Reshaping a nanobody against a CI repressor

The target is the CI repressor from Acetobacteraceae, possibly a single domain of it: MEPSELRKRVGGCKKLAEGIGLRSHSAVLKWKRIPDKHIVAIESAFGIPREELRPDLYERKSEAA

The starting binder is a 120-residue nanobody: QVQLQESGGGLVQAGGSLRLSCAASGSTGLIPNMGWYRQAPGKQRELVAAIFLFGNTRYANSVKGRFTISRDNAANTVYLQMNSLKPEDTAVYYCNVGELQPDPSVRQYWGQGTQVTVSS

Structure prediction before any mutation:
Amino acid sequence: MEPSELRKRVGGCKKLAEGIGLRSHSAVLKWKRIPDKHIVAIESAFGIPREELRPDLYERKSEAA
Amino acid sequence: QVQLQESGGGLVQAGGSLRLSCAASGSTGLIPNMGWYRQAPGKQRELVAAIFLFGNTRYANSVKGRFTISRDNAANTVYLQMNSLKPEDTAVYYCNVGELQPDPSVRQYWGQGTQVTVSS
């Protein structure tokens, strides 16, 4: 998932930053790729599976089907 | 350290209703999600319902239309309204809460469980 798609899906950069404990939403706008360290927090706050956020790092598991 | 206080379980006839509550205290961080899982004898623990930081929800297919999850962010409390209960809903129900850490991992906390028994 591209960072811009993530921002649209969660309702903007302010909500995304708040949900993962970032003080500045401008840091989110600088992402070229969703950072590894934020994946668990994003999944936890917004319910978006980590396999969808970074498919290059996480394989789709049979439990997801 | 988050402490969880569950309430609202018990014995009810089929078709009846129960409301579960789980209050989280002692959190020093954001609580991005709250939810309920259940485990019947001889079965694996399964997700019943989850509610996320901005109010979106997930339900197991078996409970959709009958159960409603909600949260009170000011009180860090999650509720499960269980209507039209069936004998197959009989299980121990566990509260689950995530707490955002500064590194920003998420620490999971589990309640002790509350028995829900639905008689036919």

The site spans two helical stretches of the target, one carrying K15, G19 and I20, the other carrying V40, S44, A45 and F46 and leading into a loop at G47. All three binding loops of the nanobody take part: CDR1 through L30, P32 and N33, CDR2 through F52, L53, F54 and N56, and CDR3 through L100 and V106. Numbering is sequential along each chain and follows no antibody scheme.

Every structure and binding outcome here is computed, not measured. Each mutant is made from the best design so far, the baseline, and compared with it.

1. Let's talk about L53V, in CDR2. It is predicted to hurt binding. L53 rests against target A45, and their backbones share a hydrogen bond. Valine is shorter and branches closer to the backbone, which may spoil that fit, but the mutant has no reliable modelled pose to confirm it. The starting design remains the baseline.

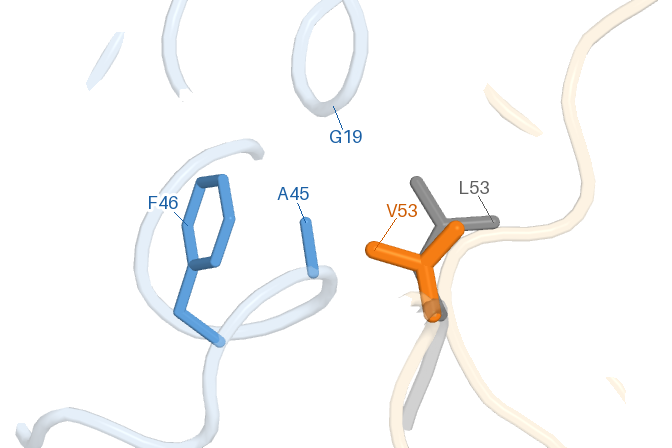
L53V beside target G19, A45 and F46, with the old side chain in gray, the new one in orange and the target's residues in blue. Each close-up shows one of several predicted models, with close polar atoms joined by dashes; only those that persist from model to model count as bonds in the text.

2. Next is F52W, also in CDR2, and its predicted consequence for complex formation is a loss. F52 lies across target A45, F46 and G47, at the end of the helix. Tryptophan keeps the aromatic character but needs more room, which this setting may not offer. The mutant cannot be placed on the target with confidence, and F52 stays.

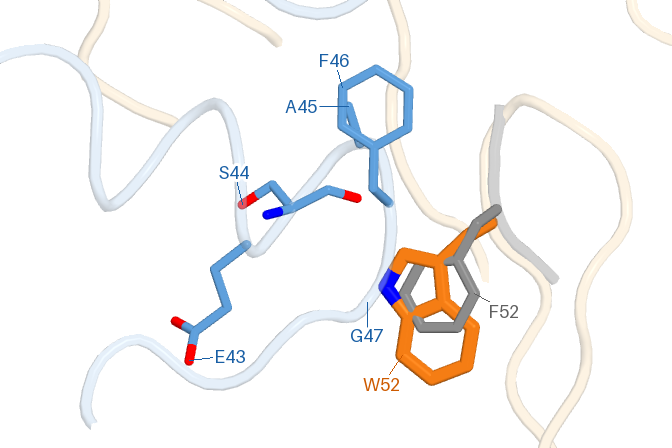
F52W beside the target stretch from E43 to G47.

3. Consider P104F, in CDR3, which improves predicted binding. The proline only grazes target I20, K37, H38 and A41, whereas phenylalanine sits against L22, K37 and H38. The larger ring probably covers surface that proline cannot reach. Binder L53 also gains contact with target G19, and P104F joins the baseline.

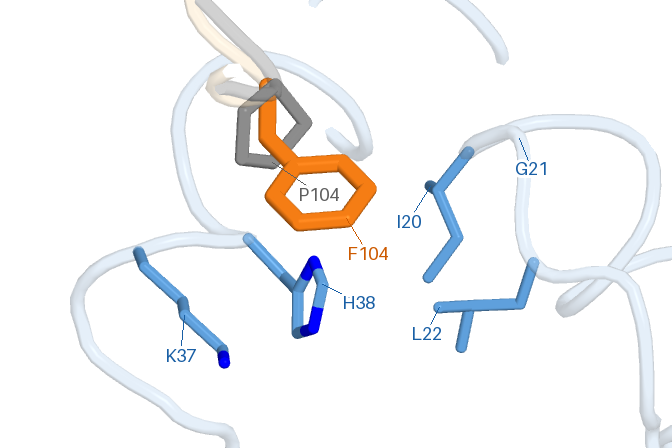
P104F among target I20, G21, L22, K37 and H38.

4. With F52W/F54Q in place, the binder is predicted to fall far short of the baseline. W52 keeps the contacts with target A45, F46 and G47 and adds a hydrogen bond to the S44 backbone. Nearby in CDR2, Q54 still touches target F46 but trades K15 and E18 for V10, bonding to its backbone. Binder R58 loses a hydrogen bond to the target G47 backbone. These exchanges do not clearly explain so large a drop, and the pair is discarded.

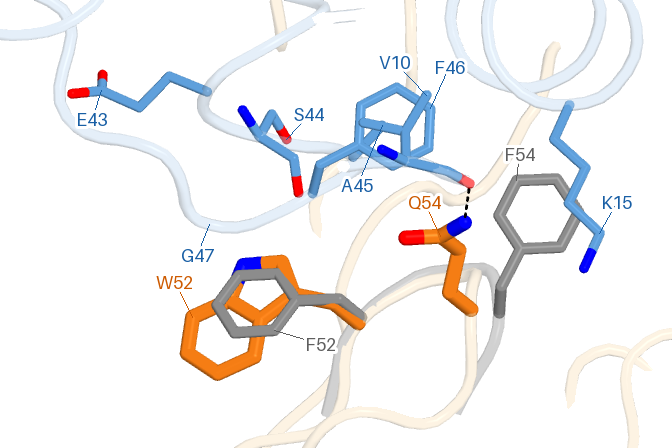
F52W/F54Q with target V10, K15 and E43 through G47.

5. Summary for P32F/L100M: a large predicted setback. In the baseline, P32 in CDR1 meets target S44 and A45, while L100 in CDR3 meets target I20. The mutant yields no trustworthy pose. A rigid ring might crowd the helix, or flexible methionine might cover I20 less well, but the two effects cannot be separated. The baseline stands.

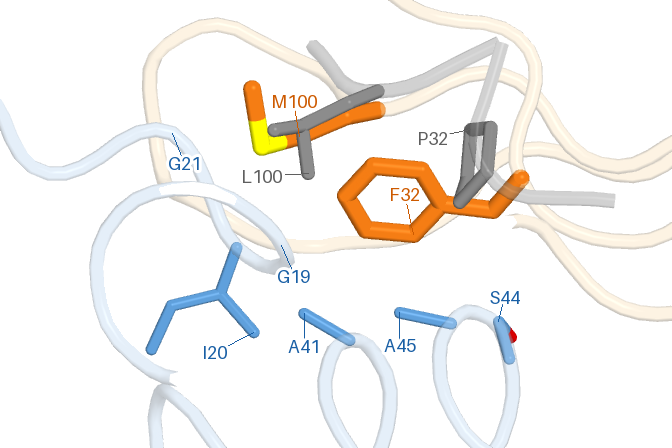
P32F/L100M with target G19 through G21, A41, S44 and A45.

6. Let's talk about P32L/F52W. It is predicted to help binding greatly. L32 keeps target S44 and A45 and reaches A41 as well, while W52 spreads over the target from S44 to G47. Binder N33 exchanges its earlier hydrogen bonds with target S44 for one between the two backbones. Binder V106 gains target A41, and binder F54 loses target E18. Since F52W fared badly in both mutants that kept P32, replacing the rigid proline may let the loops settle around the larger ring, although P32L is not tested alone. Both substitutions are carried forward.

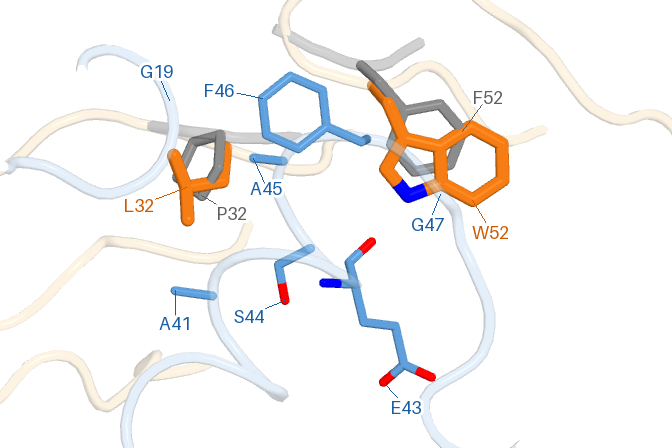
P32L/F52W with target G19, A41 and E43 through G47.

7. For F54D, the predicted consequence for complex formation is a loss. F54 lies against target K15, G19 and F46. Aspartate retains only F46 of these, though its backbone bonds to that of target A45. A short, charged side chain is probably a poor match for this partly nonpolar patch, even with a lysine nearby. The baseline keeps F54.

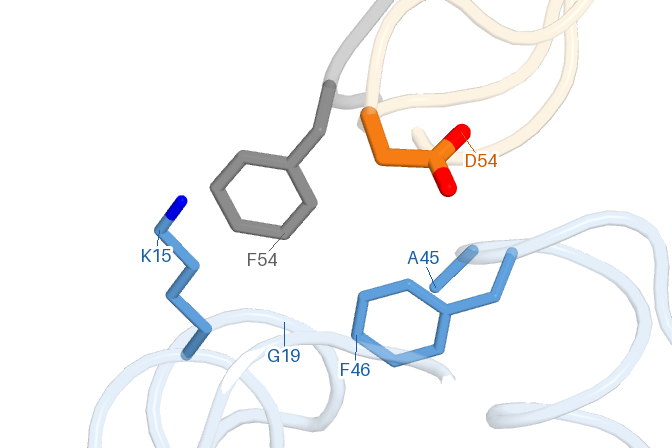
F54D beside target K15, G19, A45 and F46.

8. Consider L30K, in CDR1, which leaves predicted binding about where it was. L30 only brushes target E18 and G19, and lysine makes a hydrogen bond to the E18 backbone. At the rim of an interface, such a bond may be worth little more than the bonds to water it replaces. The baseline is unchanged.

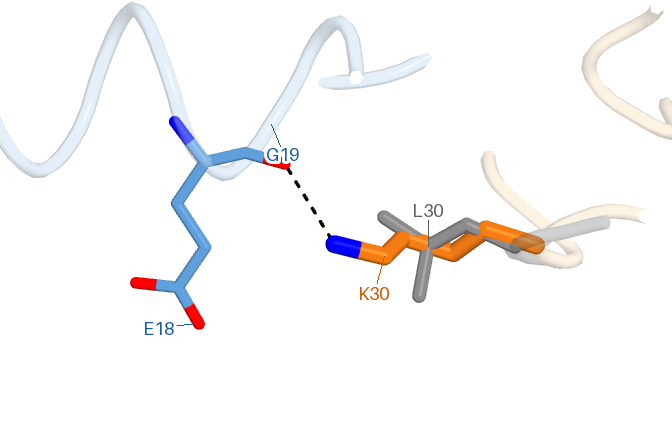
L30K beside target E18 and G19.

9. With F104G in place, the binder is expected to underperform the baseline. Removing the ring gives up the packing against target L22, K37 and H38, leaving only glancing contact with K37 and A41. Binder L53 also loses target G19. This roughly undoes mutant 3 and suggests that the earlier gain came from adding the ring more than from removing proline. F104 stays.

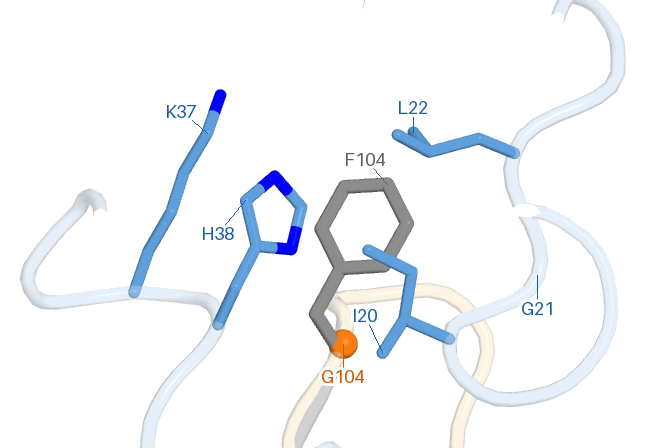
F104G among target I20, G21, L22, K37 and H38.

10. Summary for W52N/F104V: a large setback in predicted binding. Two aromatic side chains shrink at once, one covering target S44 through G47 and the other target L22, K37 and H38. No dependable pose emerges. Losing so much surface in two loops is a plausible cause, though each one's share is unknown. Neither substitution is kept.

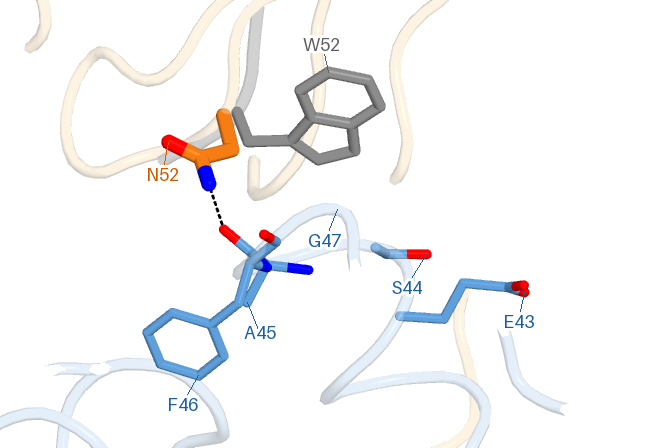
The W52N substitution beside target E43 through G47.

11. Let's talk about W52L. It hurts predicted binding. Leucine holds on to target A45 and F46 but misses S44 and G47, and binder N33 loses its backbone bond with target S44. Being hydrophobic is apparently not enough here, and the breadth of the tryptophan ring seems to matter. W52 stays.

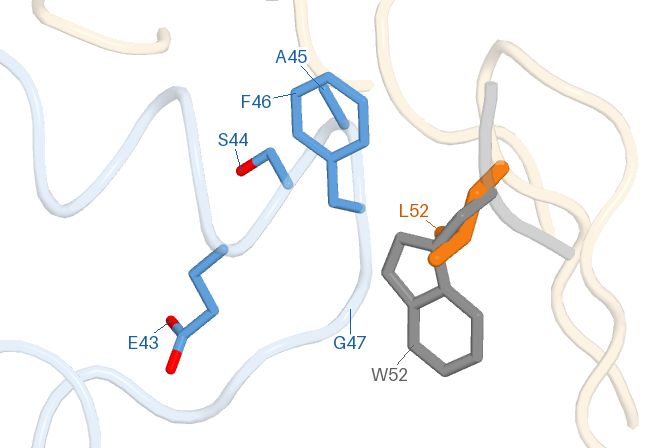
W52L beside target E43, S44, A45, F46 and G47.

12. For L30K/F54Q, the predicted consequence for complex formation is a gain. K30 again bonds to the target E18 backbone. Q54 gives up target K15 and G19 but keeps F46 and bonds to the V10 backbone. Binder L32 loses target A41, and binder F104 loses target K37. Because L30K alone was neutral on this same baseline, the gain points to F54Q, at least alongside K30. Unlike aspartate, glutamine is uncharged and can donate a side-chain hydrogen bond. That bond also formed in mutant 4, so its value probably depends on the surrounding residues. Both substitutions enter the baseline.

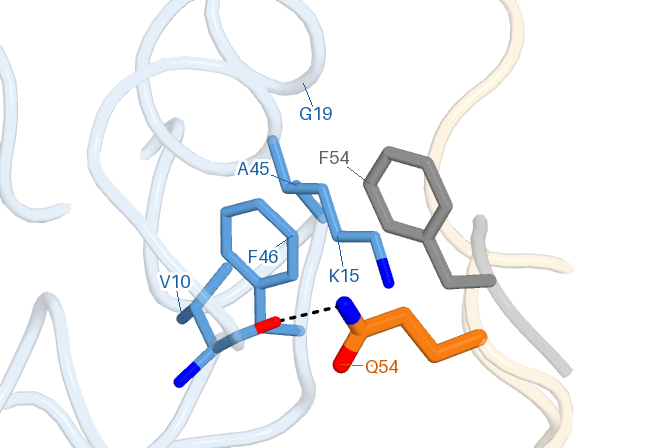
The F54Q substitution among target V10, K15, G19, A45 and F46.

13. Consider N56D/V106A, which sharply worsens predicted binding. N56 in CDR2 bonds to the target F46 backbone, and V106 in CDR3 rests on target V40, A41 and S44. Aspartate lacks the amide's hydrogen bond donor, and alanine would cover less of the helix. Either could be responsible, and there is no credible pose to inspect. The pair is dropped.

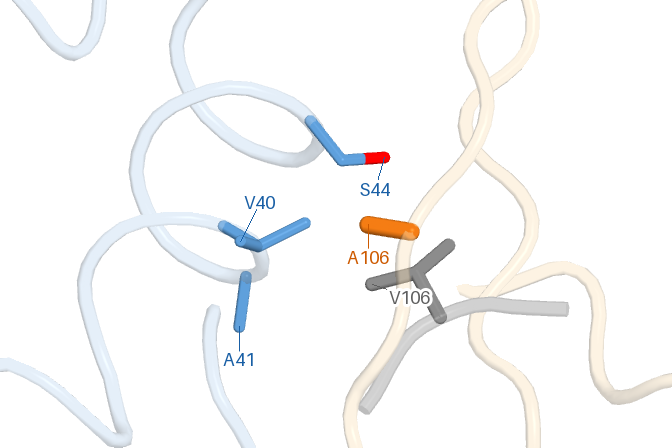
The V106A substitution beside target V40, A41 and S44.

14. With L53M/F104V in place, the binder is predicted to trail the baseline. M53 reproduces leucine's contacts with target G19 and A45, including the backbone bond. V104 still reaches target H38 but loses L22. The contacts make the smaller side chain at 104 the likelier cause, although neither substitution is isolated. The baseline holds.

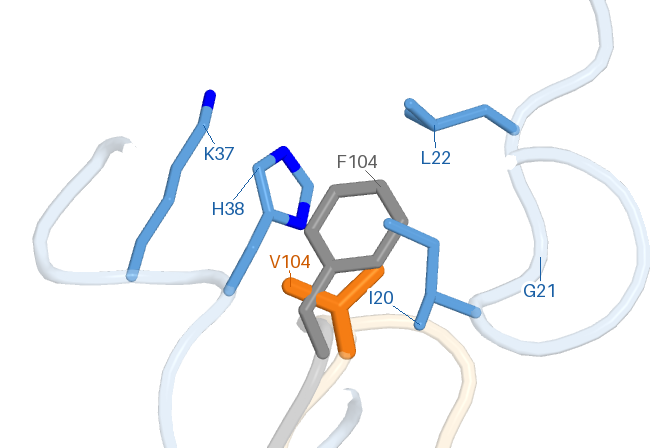
The F104V substitution among target I20, G21, L22, K37 and H38.

15. Summary for W52N/L100F: a severe predicted setback. In this baseline, W52 covers target S44 through G47 and also bonds to the E43 backbone, while L100 leans on target I20. The mutant has no convincing placement. Asparagine probably cannot replace the broad ring, in keeping with mutant 10, but phenylalanine at 100 may contribute too. Neither is adopted.

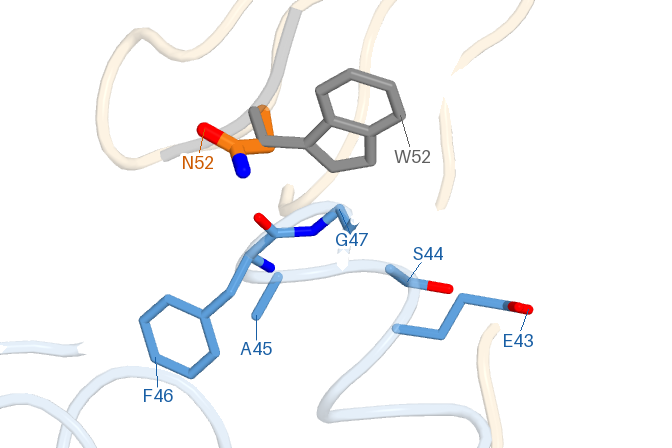
The W52N substitution, laid onto the earlier design's pose, beside target E43 through G47.

16. Let's talk about N33L/W52F. It is predicted to weaken binding. L33 in CDR1 still touches target S44 but loses the backbone bond to it, and F52 gives up target A45 and the bond to E43. Elsewhere, binder L32 regains target A41, and binder Q54 and R58 bond to the backbones of target A45 and G47, respectively. These additions apparently do not make up for the losses, and N33 and W52 stay.

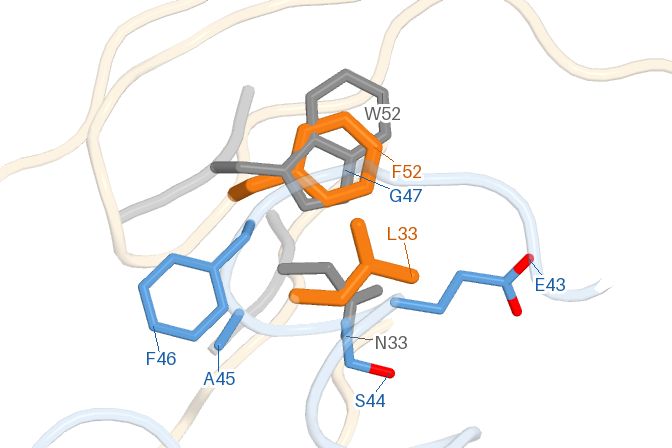
N33L/W52F beside target E43 through G47.

The best design overall is mutant 12, which carries L30K/P32L/F52W/F54Q/P104F. It has a confidently modelled interface and is predicted to bind far better than the starting nanobody.

Its sequence is: QVQLQESGGGLVQAGGSLRLSCAASGSTGKILNMGWYRQAPGKQRELVAAIWLQGNTRYANSVKGRFTISRDNAANTVYLQMNSLKPEDTAVYYCNVGELQPDFSVRQYWGQGTQVTVSS

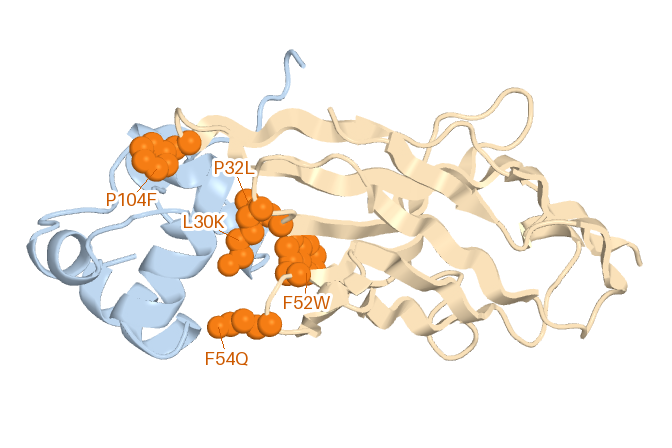
The whole final complex, with the target in pale blue, the binder in pale orange and the side chains that differ from the start as orange spheres.

The predictions favor a binder that covers the target's helix end, from S44 to G47, and forms hydrogen bonds to its backbone. Tryptophan at binder position 52 suits this patch when paired with leucine at 32, while N33, L53 and N56 supply bonds to target S44, A45 and F46. A second aromatic side chain, at binder position 104, reaches target L22 and H38, and the medium-sized hydrophobic L100 and V106 cover target I20 and the surface around V40. Once L32 and W52 are present, glutamine is favored at 54, where it reaches the target V10 backbone. Its companion K30 makes little difference alone.

The predictions argue against shrinking binder positions 52 or 104, placing valine at 53 or aspartate at 54, and introducing W52 while P32 remains. Substitutions at 33, 56, 100 and 106, like phenylalanine at 32, appear only in losing pairs, so they call for caution without being individually ruled out. An added hydrogen bond does not reliably improve predicted binding on this target, and it is best judged together with the packing around it.